Designing a minibinder against a DUF3022 domain-containing protein

The starting design is a 91-residue minibinder that sits against a DUF3022 domain-containing protein from Burkholderiaceae.

Target sequence: MPRARRPPRAGSGRAMTLPTDLPQRLVEIEHLLSDCFASPSTTVLHVDDSSGRLTIQVSWVAARAASSLLEARCALNLVFEPNVLRRYGRLDAAARARVRERLAALARQTVDAARPVEGGEADACNATLPVTDALLDDALRGG

Starting binder: NSEIEERKLILNGFFSMLSYYKRHPDSVETVTVPVRLKSTGEFITFKVDRETVEKMYEIYEKYREEYGDGYFDDATMNEFYDELMEIVKNQ

Backbone model:
Amino acid sequence: MPRARRPPRAGSGRAMTLPTDLPQRLVEIEHLLSDCFASPSTTVLHVDDSSGRLTIQVSWVAARAASSLLEARCALNLVFEPNVLRRYGRLDAAARARVRERLAALARQTVDAARPVEGGEADACNATLPVTDALLDDALRGG
Amino acid sequence: NSEIEERKLILNGFFSMLSYYKRHPDSVETVTVPVRLKSTGEFITFKVDRETVEKMYEIYEKYREEYGDGYFDDATMNEFYDELMEIVKNQ
């Protein structure tokens, strides 16, 4: 009786364990940003470059936007150092949630610091938050 | 009515791509825009490069010149959406 027997694979966690689901981990961050800056015009995008950096951008139309969707968008760019999203993805769910809480706080602070002084006009904000190993270390240090 | 609102959401994704390249004039990288449909929770994902986005911008400027600023009415929005989707399909 031929039967496909599946022996356990010793010592190869990467081959037998669930891989880090990087697309799902990316979606988690994108949803976080969409929630931080929720509006009818809020969108996210991401860009992978050849150096291994990942940029996730969230953008929205400024509250006093001109009549064009294009011309008055504010944006926040999260720029991940190489392998930082992968490291985030290898954390357990509780640790990932703590990192996301830190990211949300930093994202809001970064946008608030980058806004034009009260009375500034027509200029859309454009802010950048580097997402580094140090950021993850800090978020995980006991909370 | 909800179909039109979802098309407007998708078009915001396209406008975010235009804004990205305007703010990053040296970027040659492909951008990926996941748009989540409220009706299904499903993502429609667009991957475009600068050349494609520039074609989409030319279409936008045509409509803006003809129909004015801001969001277009529903019929115009559908025509515009269809033209953009043809560009994306043909890249």
């Amino acid at each position: 009786m031929p039967r496909a027997r599946r022996p356990p694979r010793a010592g190869s966690g990467r081959a037998m364990t669930l891989p880090t689901d990087l697309p799902q981990r990316l979606v988690e961050i994108e949803h976080l940003l969409s929630d931080c800056f929720a509006s009818p015009s809020t969108t996210v995008l991401h860009v992978d470059d050849s150096s291994g950096r990942l940029t996730i951008q969230v953008s929205w139309v400024a509250a006093r936007a001109a009549s064009s969707l294009l011309e008055a968008r504010c944006a926040l760019n999260l720029v991940f150092e190489p392998n930082v999203l992968r490291r985030y993805g290898r954390l357990d769910a509780a640790a990932r949630a703590r990192v996301r809480e830190r990211l949300a706080a930093l994202a809001r602070q970064t946008v608030d610091a980058a806004r034009p002084v009260e009375g500034g006009e027509a200029d859309a904000c454009n802010a950048t938050l580097p997402v580094t190993d140090a950021l993850l270390d800090d978020a995980l240090r006991g909370g | 009515n909800s179909e039109i609102e979802e098309r407007k959401l998708i078009l915001n994704g396209f406008f975010s791509m235009l804004s990205y390249y305007k703010r990053h004039p040296d970027s040659v990288e492909t951008v990926t825009v996941p748009v989540r449909l409220k009706s299904t929770g499903e993502f429609i994902t667009f991957k475009v490069d600068r050349e494609t986005v520039e074609k989409m911008y030319e279409i936008y400027e045509k409509y803006r010149e003809e129909y004015g600023d801001g969001y277009f009415d529903d019929a115009t929005m559908n025509e515009f959406y269809d033209e953009l989707m043809e560009i994306v399909k043909n890249q």

The binder's first helix lays Ser16 and Tyr20 on the target's sheet, while its first strand pairs through Thr32 with target His46. Binder Phe15, Tyr57 and Tyr71 gather around target Leu69 and Leu70. Every structure and binding outcome described here is computed, not measured. Each variant is compared with the template, the best design up to that point, and mutations always refer to the binder.

1. What do G13A, Y20F and H24L do together? Gly13 grazes target Thr43, Tyr20 rests on target Leu45, Val47 and Gln57, and His24 brushes target Gln57 and Asn77. The variant is predicted to bind more weakly. The pose shifts: Phe20 moves toward target Arg73 and Ala75, Leu24 meets target Val47, and binder Arg23 loses its hydrogen bonds. No single mutation can be blamed.

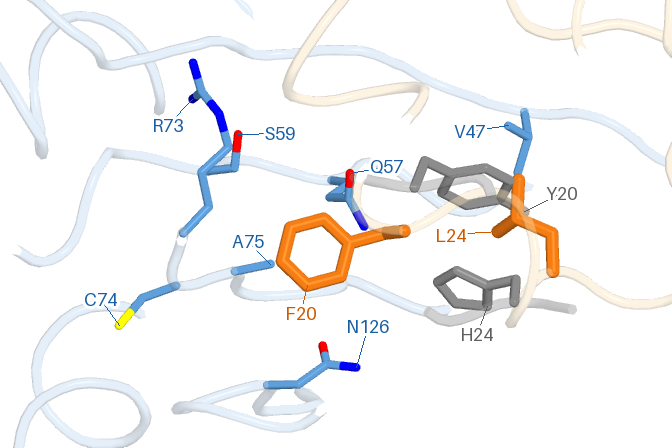
Y20F and H24L near target Val47, Gln57 and Arg73, with old side chains gray, new ones orange and target residues blue. In every panel, a dashed line is a polar contact in that particular model; the discussion ignores those that don't recur across predictions.

2. How does S16A fare? Ser16, on the first helix, lies against target Thr43. The mutation is predicted to boost binding and enters the template. Ala16 keeps the same contact, so the gain may come from removing a hydroxyl that is costly to bury, or from alanine's preference for helices.

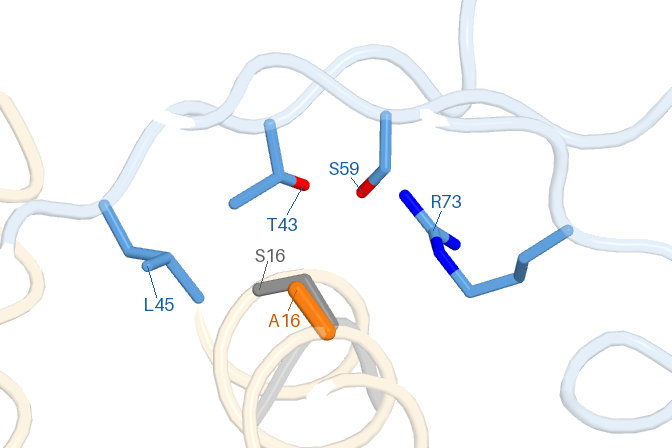
S16A beside target Thr43 and Leu45.

3. What follows from M17G, L18A and T32S? Met17 just reaches target Leu45, Leu18 presses on target Leu70, and Thr32 pairs with target His46. Predicted binding falls sharply, and no reliable docking emerges. All three mutations remove nonpolar bulk, and glycine may also loosen the helix, but their effects cannot be separated.

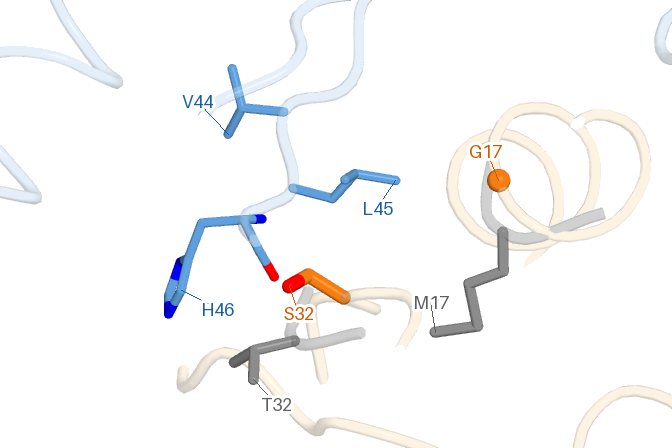
T32S and M17G overlaid on the template's pose, near target Val44, Leu45 and His46.

4. What about A16K? Ala16 sits against target Thr43. Lysine here is predicted to diminish binding greatly, leaving the binder without a dependable placement. A long, charged side chain probably cannot fit where the helix lies so close to the sheet.

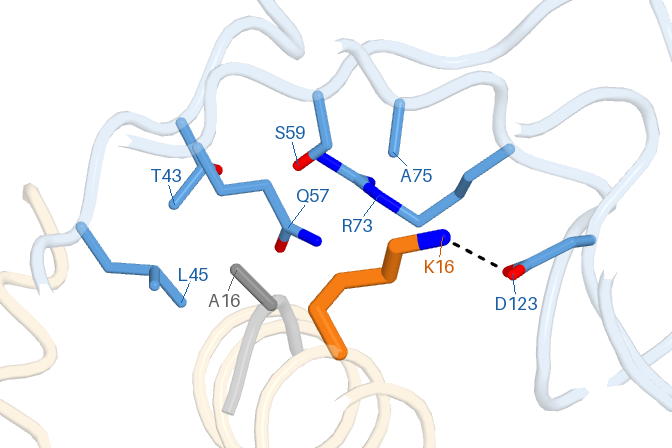
A16K among target Thr43, Leu45, Gln57 and Arg73.

5. Does F15L make a difference? In the template, Phe15 of the first helix leans on target Leu70. Predicted binding is essentially unchanged, and the mutation is not kept. Leu15 contacts target Leu69 instead, suggesting that this greasy patch accepts either an aromatic or an aliphatic partner.

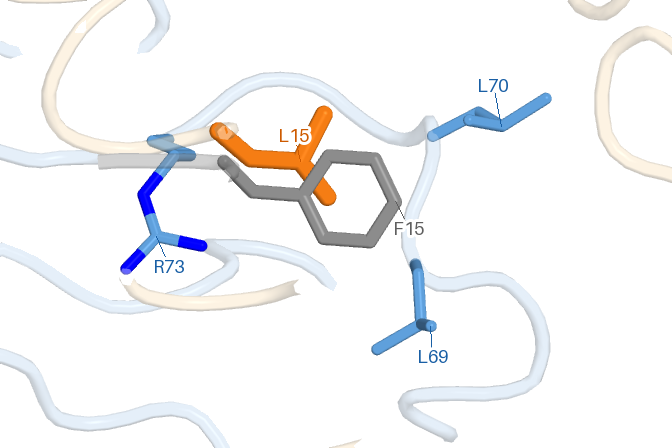
F15L next to target Leu69, Leu70 and Arg73.

6. How do N12Y, A16K and R36K behave as a set? Asn12 hydrogen-bonds with target Pro40 and Thr43, Ala16 touches that same threonine, and Arg36 skims target His31. The variant is predicted to bind far more weakly, with no trustworthy pose. A16K does this alone, so little can be learned about the other two mutations.

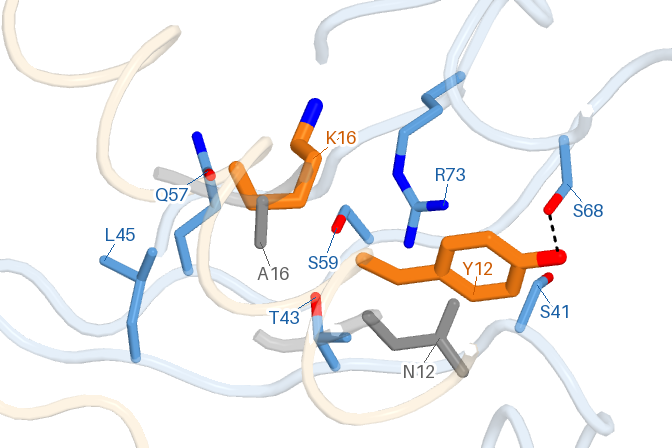
A16K and N12Y near target Ser41, Thr43 and Arg73.

7. What happens with the charge reversal D69K? The binder's Asp69 lies in a loop and only grazes target Ser67. The mutation is predicted to diminish binding. Lys69 finds no lasting partner, and binder Asn12 loses its bond to the backbone of target Pro40. The slight original contact hardly explains the loss.

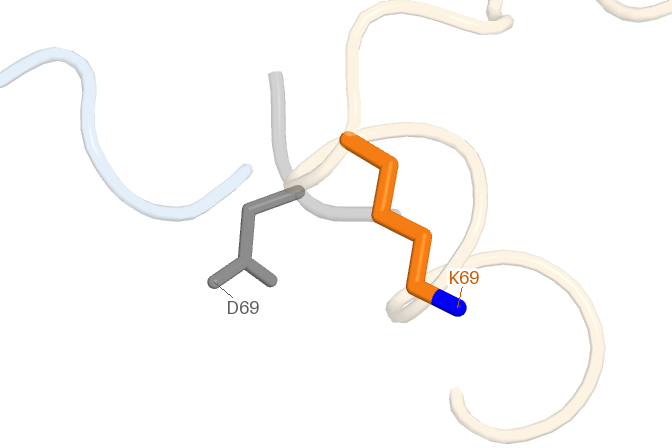
D69K with the old binder overlaid on the new pose, and no target residue near enough to draw.

8. And D69V? Valine replaces the same loop aspartate at the fringe of target Ser67. This variant is also predicted to bind more weakly, and Val69 makes no consistent target contact. Since positive and nonpolar replacements both lose ground, aspartate may help shape the loop or contribute a useful negative charge.

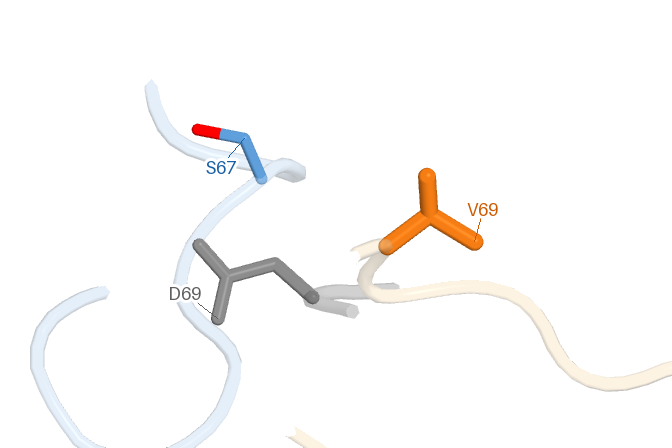
D69V beside target Ser67.

9. What does V31D do on the binder's strand? Val31 covers target Leu45 and Val47. Weaker binding is predicted. Asp31 still meets Val47 but no longer Leu45, and binder Glu29 also loses touch with Val47. A carboxylate is likely a poor match for this nonpolar surface, and aspartate is less suited to strands than valine.

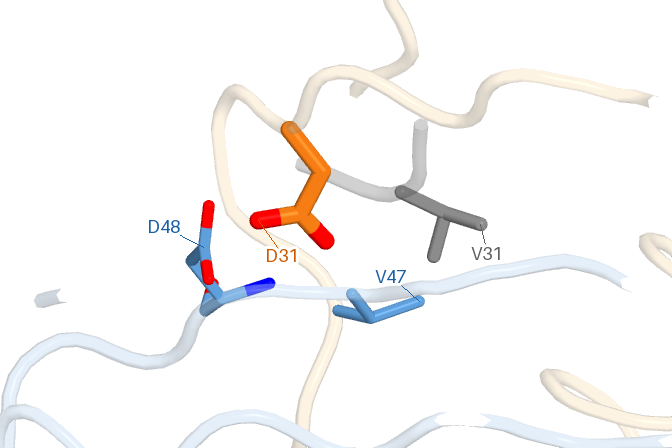
V31D near target Val47 and Asp48, with the old binder overlaid on the new pose.

10. What comes of combining E29D, V31E and T32E? Glu29 touches target Val47 and Asp49, Val31 covers target Leu45 and Val47, and Thr32 pairs with target His46. The combination is predicted to diminish binding. None of the new residues holds a stable contact, and the backbone pairing at position 32 disappears. Extra negative charge near target Asp48 and Asp49 may contribute, as may the loss of nonpolar packing.

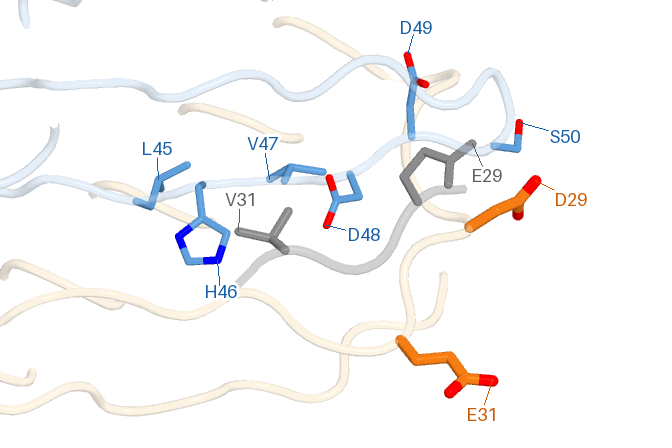
E29D and V31E along the target stretch from Leu45 to Ser50.

11. Where do A16R, E29M and V31G lead? Ala16 faces target Thr43, while Glu29 and Val31 share target Val47 and reach target Asp49 and Leu45, respectively. Much weaker binding is predicted, with no convincing arrangement of the complex. Arginine may crowd position 16 as lysine seems to, and glycine strips the strand of a packing side chain, but neither is tested alone.

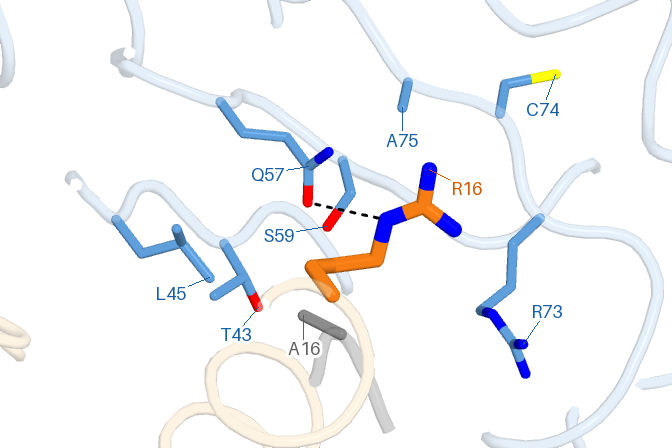
A16R near target Thr43, Gln57 and Arg73.

12. What is the effect of R23Y? Arg23, late in the first helix, hydrogen-bonds to the backbone of target Arg73 and lies against target Asn126. The variant is predicted to bind much more tightly and becomes the template. Tyr23 itself only brushes Asn126, so its contacts do not explain the gain. Elsewhere, binder Glu29 gains a backbone bond with target Asp48, and binder Asn12 trades its bond to target Pro40 for bonds with Ser41 and Thr43. Replacing arginine may let the binder settle into longer strand pairing.

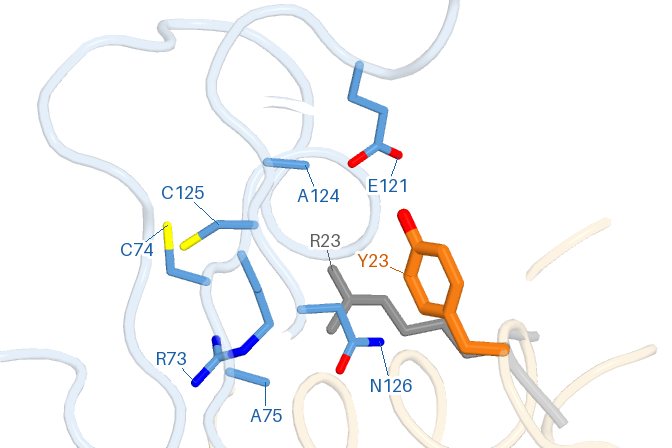
R23Y near target Arg73, Cys125 and Asn126.

13. How does Y57W compare? Tyr57, on the binder's second helix, has no persistent target contact in the current template. The mutation is predicted to leave binding about the same and is not adopted. The larger Trp57 reaches target Leu70, but the added contact brings no evident benefit.

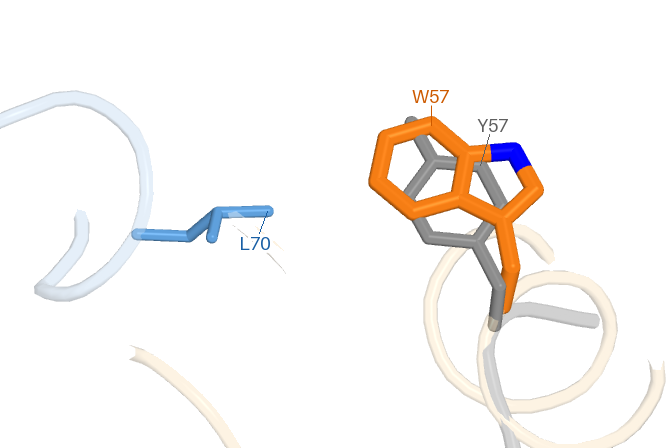
Y57W beside target Leu70.

14. What results from N12D, Y20K and K22P? Asn12 hydrogen-bonds with target Ser41, Thr43 and Arg73, Tyr20 rests on target Val47 and Gln57, and Lys22 grazes target Glu71. Together the mutations are predicted to diminish binding. The binder shifts, with Lys20 bonding to the backbone of target Arg73 and Pro22 meeting target Asn77. Asp12 loses the hydrogen bonds, and binder Ala16 leaves target Thr43. Proline may distort the helix, though its share is unknown.

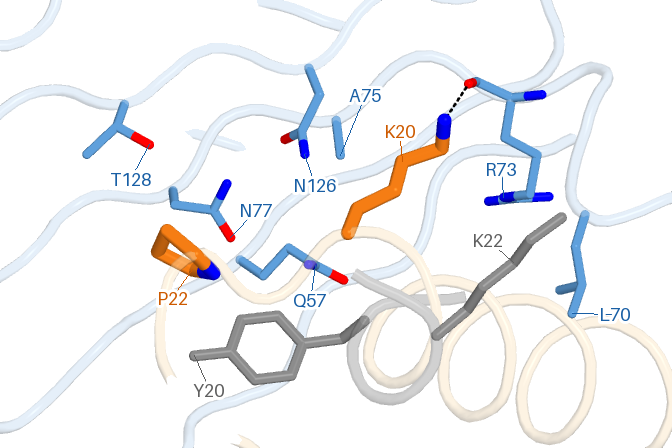
Y20K and K22P near target Gln57, Arg73, Asn77 and Asn126.

15. How much does V28A matter? Val28, in the loop before the binder's strand, lightly touches target Val47 and Asp48. The variant is predicted to bind far more weakly. Ala28 grazes only Val47, and binder Asn12 loses its hydrogen bonds to target Ser41, Thr43 and Arg73. So small a local change hardly accounts for the drop; valine may brace the loop that positions the strand.

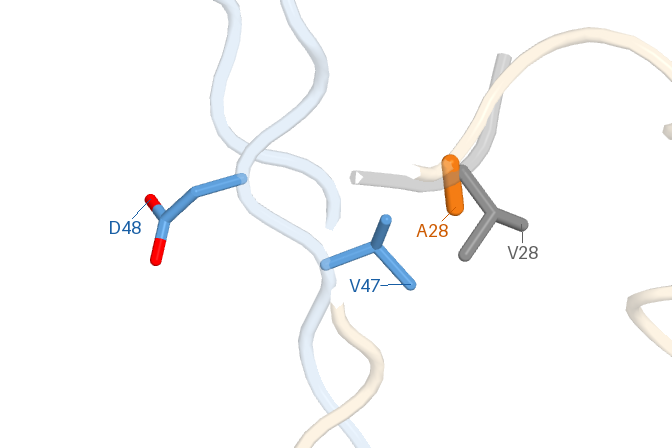
V28A beside target Val47 and Asp48.

16. What do F15L, V31I and V33A do jointly? Phe15 leans on target Leu70, Val31 on target Leu45 and Val47, and Val33 on target Leu45. The set is predicted to boost binding and is carried forward. Leu15 contacts target Leu69, Ile31 keeps both of valine's partners, and Ala33 only skims the target's strand. Binder Lys22 gains a salt bridge with target Glu71, and binder Thr30 a hydrogen bond with target Asp48. F15L is neutral alone on an earlier template, so repacking of the strand may matter, but no mutation can claim the credit.

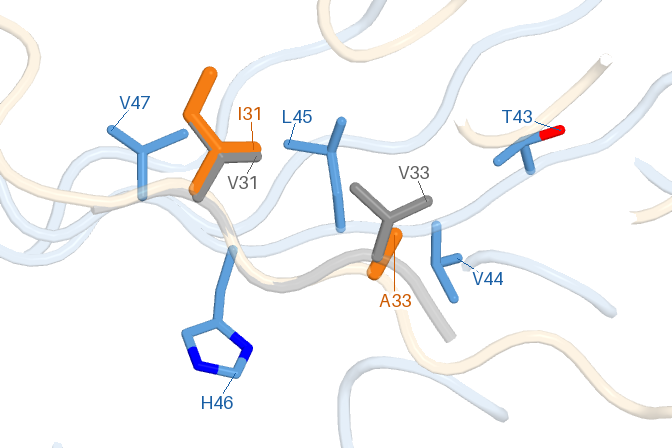
V31I and V33A against target Val44, Leu45 and Val47.

The best design overall carries F15L, S16A, R23Y, V31I and V33A. It is predicted to bind much more tightly than the start, with a confidently modelled interface.

Final binder: NSEIEERKLILNGFLAMLSYYKYHPDSVETITAPVRLKSTGEFITFKVDRETVEKMYEIYEKYREEYGDGYFDDATMNEFYDELMEIVKNQ

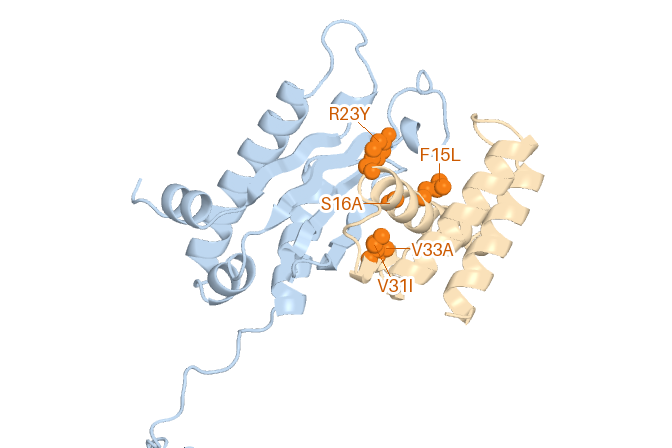
The final complex, with the target pale blue, the binder pale orange and side chains that differ from the start shown as orange spheres.

What does this target want from a binder? The predictions favor a strand that pairs with its own, using binder positions 29, 30 and 32 against target Asp48 and His46, with a branched nonpolar residue at 31 over target Leu45 and Val47. On the first helix, they favor a small alanine at 16 against target Thr43, and tyrosine over arginine at 23. Binder Tyr20 covers target Val47, while binder Asn12 and Lys22 supply polar links to target Arg73 and Glu71.

Target Leu69 and Leu70 form a second anchor in the model, surrounded by the binder's Leu15, Leu18, Tyr57, Tyr60, Tyr71, Phe72 and Met77. Nonpolar or aromatic side chains suit this patch, although extra bulk at 57 brings no predicted gain. The predictions argue against long, charged residues at binder position 16 and acidic ones at 31. They also favor keeping the binder's Val28 and Asp69, whose modest contacts understate the predicted cost of replacing them.